# Substitutions in a minibinder for a C_GCAxxG_C_C family protein

Our target is a C_GCAxxG_C_C family protein from Desulfuromonadales.

Target sequence: MPTKKALSAYRSGKQNCAQSLYSGFQELLQLPGEIIESARKLGGGKAEEGRCGALHAALDLSQREETKEQLRSSFERRAGSQQCREIRNRKLLNCTECVELAAQVLSRNEHSHDEEE

Starting binder: MSIVERLLERFFRENPLPEDFILSMIRLFEFEDVIEELIKVAKTKSAKEFKNAVIYNLKFNGITPPSSPKDLDEFVKQVLKMTRIVAKKLSQ

Backbone model:
Amino acid sequence: MPTKKALSAYRSGKQNCAQSLYSGFQELLQLPGEIIESARKLGGGKAEEGRCGALHAALDLSQREETKEQLRSSFERRAGSQQCREIRNRKLLNCTECVELAAQVLSRNEHSHDEEE
Amino acid sequence: MSIVERLLERFFRENPLPEDFILSMIRLFEFEDVIEELIKVAKTKSAKEFKNAVIYNLKFNGITPPSSPKDLDEFVKQVLKMTRIVAKKLSQ
């Protein structure tokens, strides 16, 4: 259910894409509460190298290099880039779809049984 | 804190708005591409086209626009005011 939780947080309008990713996995990974507030600064492509905030958070939360590679390649393939500004310019996925993609790839590669509900 | 974030804080301090307006405006103005688009549309296009650009970017950013026509028009007015403030600052 992490993907559904991330989308719910994002659709609430109260959290950016990075915050929403951390919120989605907070219970599963027992993340400290301050990680979500700290992620506020990552919105709008302000993550490292201009990266999509949802992708950044998913990379940060991933434990396997295979997962990180799948995250990066999935964004290149489906969103057209890993960088927020280029993703938005290409318009292949909107921001909600990027949150969904990042959460799905992370869940499928590291937490697959938690998405069966 | 970015210059746009500081301008937003001042704007909200001087222009009290409903919380959902504030959150939606923060979510719009965190994106440089949105800022650039809104400035361009505000300078070169009609009021209807500006409203449509605001609606498009809210939806692209996962934000439901205000449901009532009155609230939507008021929201768009506030976004336009902020857009003009940002445009003036960035032209300096």

Every structure here, and every verdict on whether a change helps binding, comes from computation rather than measurement.

## Round 1: R27→G/F31→E

We begin with two binder residues. R27, in helix 2, lies against the target's Y10 and hydrogen-bonds to its backbone. F31, in the next loop, rests on the target's G44, C84 and R88.

For the R27→G/F31→E variant, predicted binding is far worse, and we keep the starting design. No reliable complex emerges. Glycine removes a side chain and glutamate puts charge where a nonpolar ring sat, so either could be responsible.

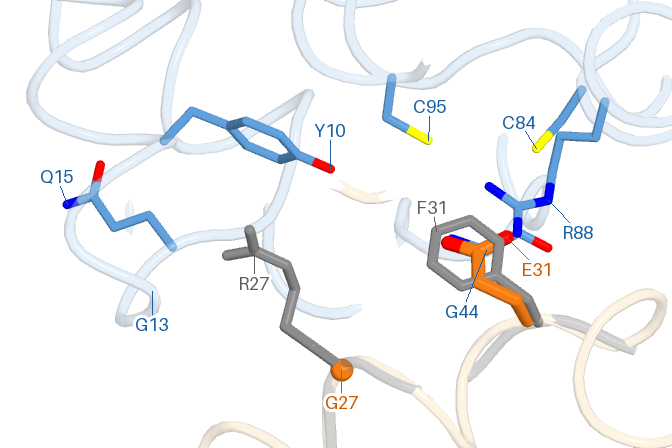
R27→G/F31→E laid onto the earlier pose near target Y10, G44, C84 and R88, with old side chains gray, new ones orange and target residues blue. These views use one predicted model apiece and draw its polar contacts as dashes; the discussion ignores those that don't recur across predictions.

## Round 2: I22→Q/E49→D/G62→M

The binder's I22, in helix 2, and E49, in helix 4, have no lasting contact with the target. Its loop residue G62 just grazes target Y10 and T96.

Checked in silico, this looks like a large upgrade, and we carry all three substitutions forward. M62 settles against Y10, while Q22 and D49 stay out of contact. Binder T64 gains hydrogen bonds to the target backbone at S12 and G13, and binder E5 reaches target K46, although R27, F31 and Y56 each give up some packing. We cannot credit any single substitution.

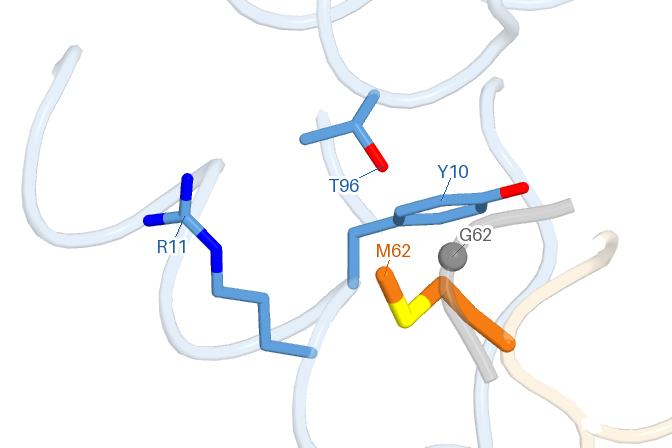
G62→M beside target Y10, R11 and T96.

## Round 3: M62→G/I63→A

We stay in that binder loop, where M62 leans on target Y10 and I63 brushes target G13.

Relative to the best design so far, this variant is predicted to bind better, and we keep it. G62 only skims Y10 and T96, and A63 has no persistent contact, but the pose shifts. Binder L23 now meets target G13 and K14, and R27 trades a hydrogen bond to the G13 backbone for one to the Y10 backbone. The binder's E5 contact and E32 salt bridge lapse. Perhaps a slimmer loop lets helix 2 seat better.

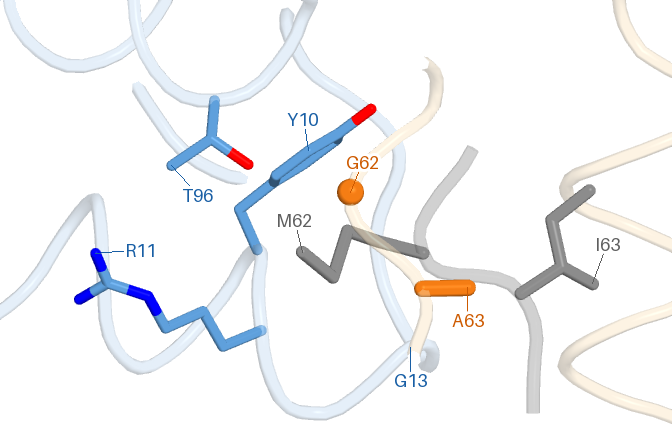
M62→G/I63→A near target Y10, G13 and T96.

## Round 4: F31→S/F60→Y

Now take two of the binder's rings. F31 covers target G44, C84, R88 and C95. F60, in helix 4, nestles among target R88, K91, L93 and N94, with a backbone hydrogen bond to C95.

These substitutions are expected to make a much looser binder, and we drop them. Y60 adds hydrogen bonds to the target backbone, but S31 hardly reaches G44 and R88, and binder D33 loses its salt bridge to R88. The new bonds may not repay the lost nonpolar cover.

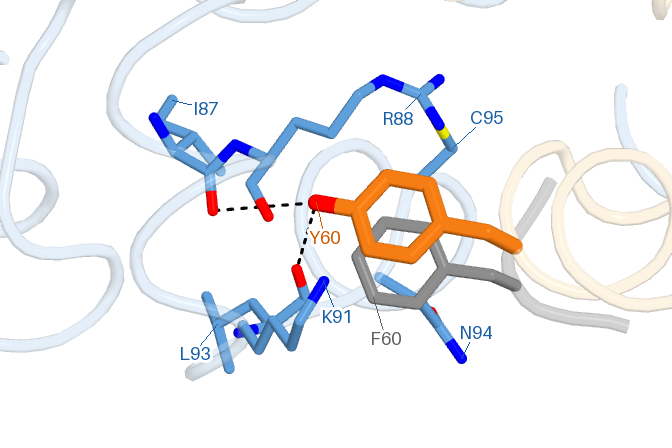
F60→Y among target I87, R88, K91, L93, N94 and C95.

## Round 5: E30→S/D33→E

The binder's E30, in helix 2, lies over target G43 and G44 and hydrogen-bonds to the G44 backbone. D33, in helix 3, touches target R85 and forms a salt bridge with R88.

For this variant, the modelled interface binds worse, so we move on without it. S30 leaves the glycines, making a hydrogen bond to target K46 through its own backbone. E33 touches both arginines but loses the salt bridge despite keeping its charge. Side-chain length seems to matter.

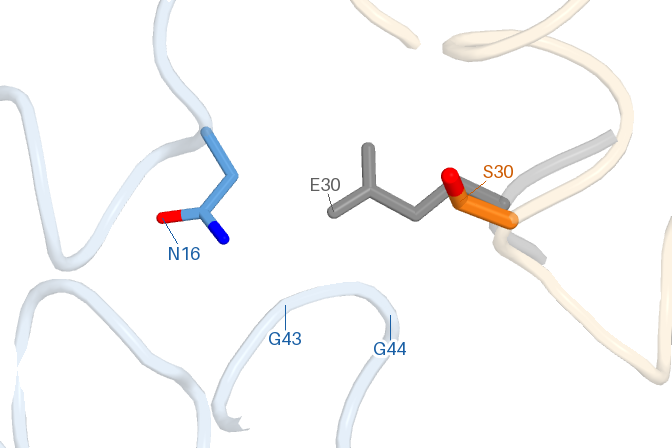
E30→S near target N16, G43 and G44.

## Round 6: E30→K/E32→I

Again we have binder E30, on the target's glycine pair, this time with E32, which only brushes target R85 from helix 3.

The computation points to a large downgrade, and neither substitution stays. There is no trustworthy pose to inspect. Glycines leave their backbone exposed, and lysine cannot accept a backbone hydrogen bond as glutamate can, which may be part of the explanation.

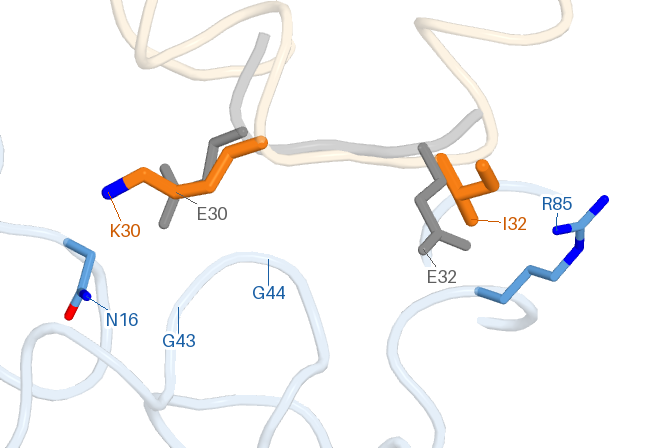
E30→K/E32→I with target G43, G44 and R85.

## Round 7: L23→W/E32→V/D33→N

On the binder, L23 in helix 2 sits against target G13 and K14, E32 grazes R85, and D33 pairs with R88.

Against the best design so far, this variant is predicted to bind far worse, and we discard it. W23 touches K14 and R40 but leaves G13, and V32 stays marginal. N33 hydrogen-bonds to the R85 backbone, but being neutral it cannot form a salt bridge. Removing two acids beside the target's arginines is a plausible cost.

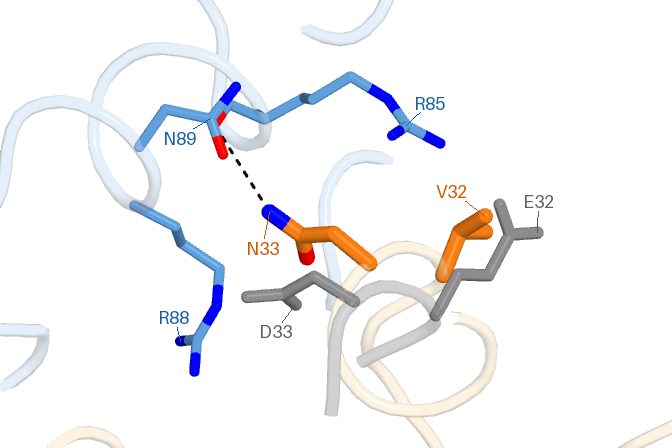
E32→V/D33→N facing target R85, R88 and N89.

## Round 8: R27→M/E30→D

In the current design, binder R27 rests on target Y10 and hydrogen-bonds to the backbone of Y10 and Q15. E30 holds the G44 backbone.

The pair is expected to loosen binding greatly, so we leave it behind. The binder finds no dependable placement. Methionine is long but lacks arginine's hydrogen-bond donors, while aspartate keeps the charge with less reach. Both backbone grips may suffer.

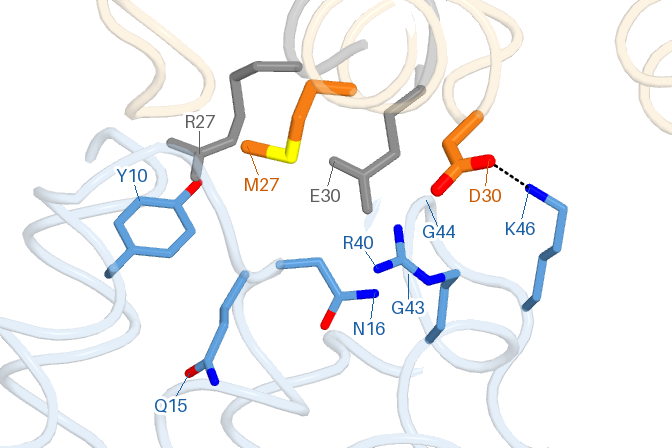
R27→M/E30→D near target Y10, Q15, G43 and G44.

## Round 9: E19→G/E32→D/F60→A

Binder E19, in helix 2, lightly touches target K14, as E32 does R85. F60 fills the space beside target R88, K91, L93 and N94.

For this variant, computed binding is far worse, and the best design so far stands. A60 retains R88 and the backbone bond to C95 but loses the rest, and G19 is out of contact. D32 now pairs with target K46, while binder L23 leaves K14 and E30 loses its packing on the glycines. Removing the ring may unsettle the whole interface.

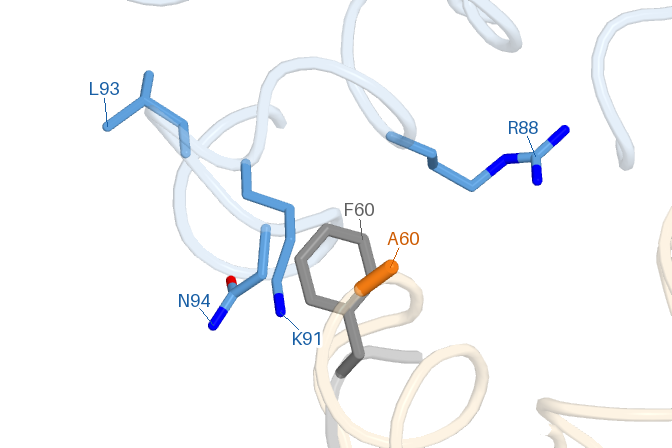
F60→A beside target R88, K91, L93 and N94.

## Round 10: E30→Q/E36→I/Y56→F

Here binder E30, on the glycines, changes along with E36, which forms a salt bridge to target R85 from helix 3, and Y56, which lies against target K91 from helix 4.

In silico this looks like a downgrade, and we pass on it. F56 still meets K91, but Q30 keeps only G43, and I36 loses R85. The two lost carboxylates seem likelier causes than the missing hydroxyl.

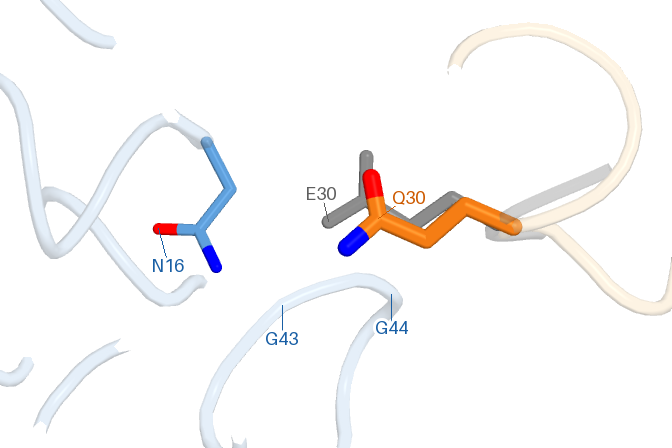
E30→Q near target N16, G43 and G44.

## Round 11: K43→E/D49→E

Neither the binder's K43, in helix 3, nor its D49, in helix 4, makes sustained contact with the target.

This variant is predicted to bind about the same as the best design so far, which we retain. Both glutamates remain off the interface, which would explain why even a charge reversal is tolerated. Restoring E49 without apparent cost also hints that D49 contributed little in round 2.

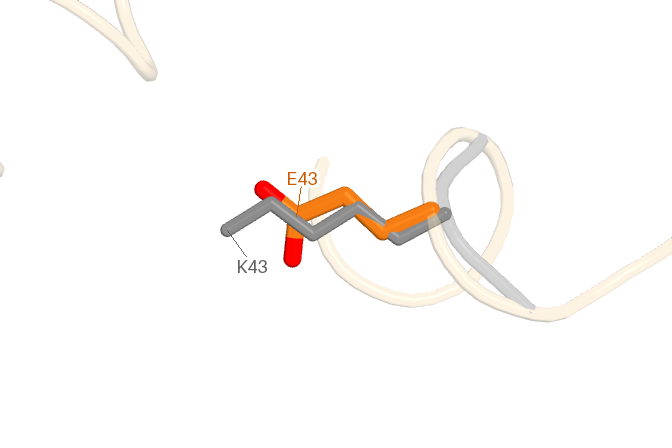
K43→E on the binder, with no target residue close enough to be drawn.

## Round 12: L23→F/R27→K/K70→E

Binder L23 contacts target G13 and K14, and R27 bonds to the Y10 and Q15 backbone. K70, in helix 5, has no regular target partner.

Together these are expected to give a much looser binder, and we set them aside. F23 keeps leucine's partners and E70 stays clear. K27 still bonds to Y10 and touches G13, but loses Q15. Lysine's single amino group may not span what arginine's broad guanidinium does, though we cannot separate that from the other substitutions.

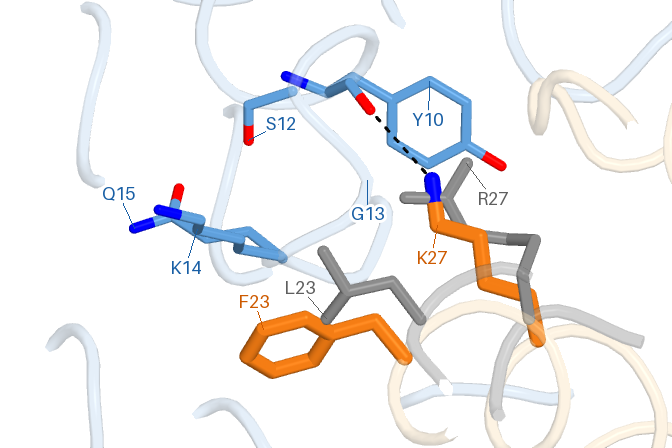
L23→F/R27→K beside target Y10, G13, K14 and Q15.

## Round 13: E19→M/R27→K/E36→F

The binder's E19 skims target K14, R27 holds Y10 and Q15, and E36 pairs with R85.

For this combination, predicted binding is far worse, and nothing carries forward. No credible pose appears. Since K27 allowed a pose in the previous round, its partners here may add to the damage, perhaps because phenylalanine cannot pair charges with R85.

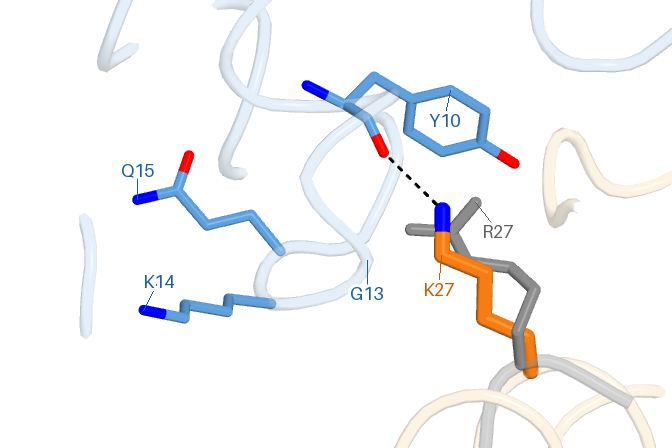
R27→K near target Y10, G13, K14 and Q15.

## Round 14: R27→I/E30→S

These helix 2 residues of the binder both grip target backbone, R27 at Y10 and Q15 and E30 at G44.

The calculation suggests a large downgrade, so we keep the originals. The complex cannot be modelled with confidence. S30 was compatible with a pose in round 5, which casts suspicion on isoleucine, a short, branched side chain unable to hydrogen-bond.

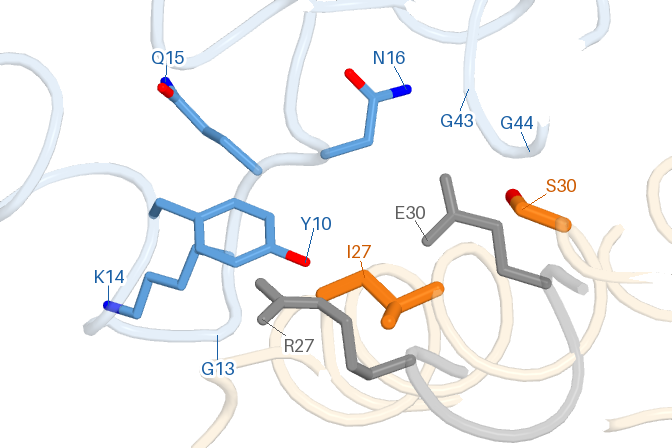
R27→I/E30→S with target Y10, Q15, G43 and G44.

## Round 15: E32→W/E36→W/N61→L

Binder E32 grazes target R85, and E36 forms a salt bridge with it. N61, in helix 4, hydrogen-bonds to target R88 and, through its own backbone, to Y10.

Compared with the best design so far, this variant is predicted to bind far worse, and we decline it. Neither tryptophan engages the target. L61 keeps the backbone bond but loses R88, and binder D33 loses its packing against R88 too. The two arginines appear to need polar partners.

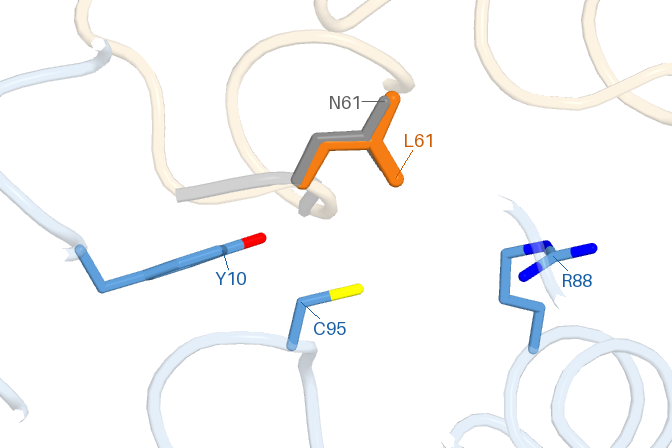
N61→L near target Y10, R88 and C95.

## Round 16: L23→S/Y56→W/N61→E

On the binder, L23 lies against target G13 and K14, Y56 against K91, and N61 links Y10 and R88.

These substitutions are predicted to loosen binding greatly, and we do not adopt them. E61 gains a salt bridge to R88 and hydrogen bonds to target C95 and T96, but loses Y10. S23 makes only glancing contact, W56 leaves K91, and binder E30 and F31 lose packing. The new salt bridge apparently cannot offset those losses.

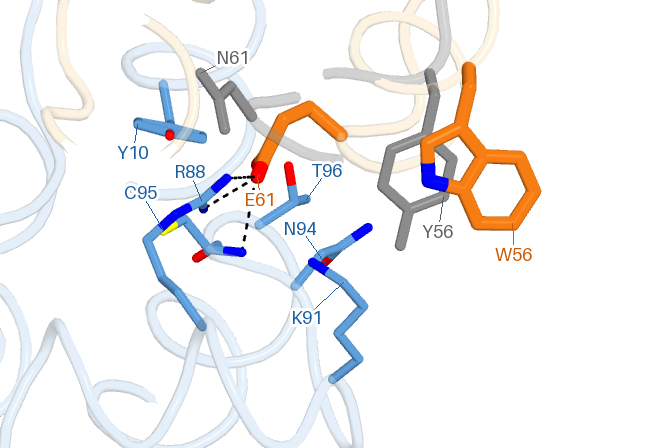
Y56→W/N61→E near target Y10, R88, K91, C95 and T96.

## What this target wants

The overall best is the round 3 design, carrying I22→Q/E49→D/I63→A, with position 62 back to glycine. It has a confidently modelled interface and is predicted to bind far better than the start.

Final binder: MSIVERLLERFFRENPLPEDFQLSMIRLFEFEDVIEELIKVAKTKSAKDFKNAVIYNLKFNGATPPSSPKDLDEFVKQVLKMTRIVAKKLSQ

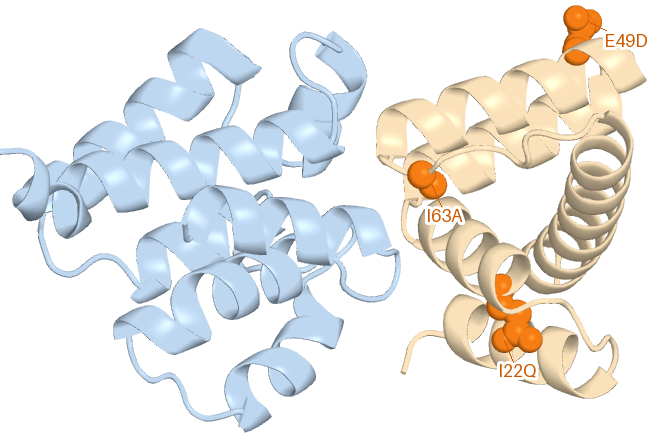
The whole final complex, with the target pale blue, the binder pale orange and side chains that differ from the start as orange spheres.

None of its three new residues holds a steady target contact, so contacts do not directly explain the gain. And because substitutions always came in groups, our lessons about single positions are inferences.

The predictions favor a binder that grips the target's exposed backbone, with arginine at 27 for Y10 and Q15 and glutamate at 30 for G44. They favor phenylalanine at 31 and 60, both against target R88, with leucine at 23 against G13 and K14 and tyrosine or a similar-sized ring at 56 against K91. The target's arginines call for polar partners: aspartate at 33 and asparagine at 61 for R88, and glutamate at 36 for R85. A slim loop at binder positions 62 and 63 is also favored, while 43 and 49 appear tolerant.

On these predictions, avoid shrinking the phenylalanines, replacing the acids that face R85 and R88 with hydrophobic residues, or trading established packing for a new polar bond. Be wary even of swaps that preserve charge at 27, 30 and 33, where reach and shape seem to count as well.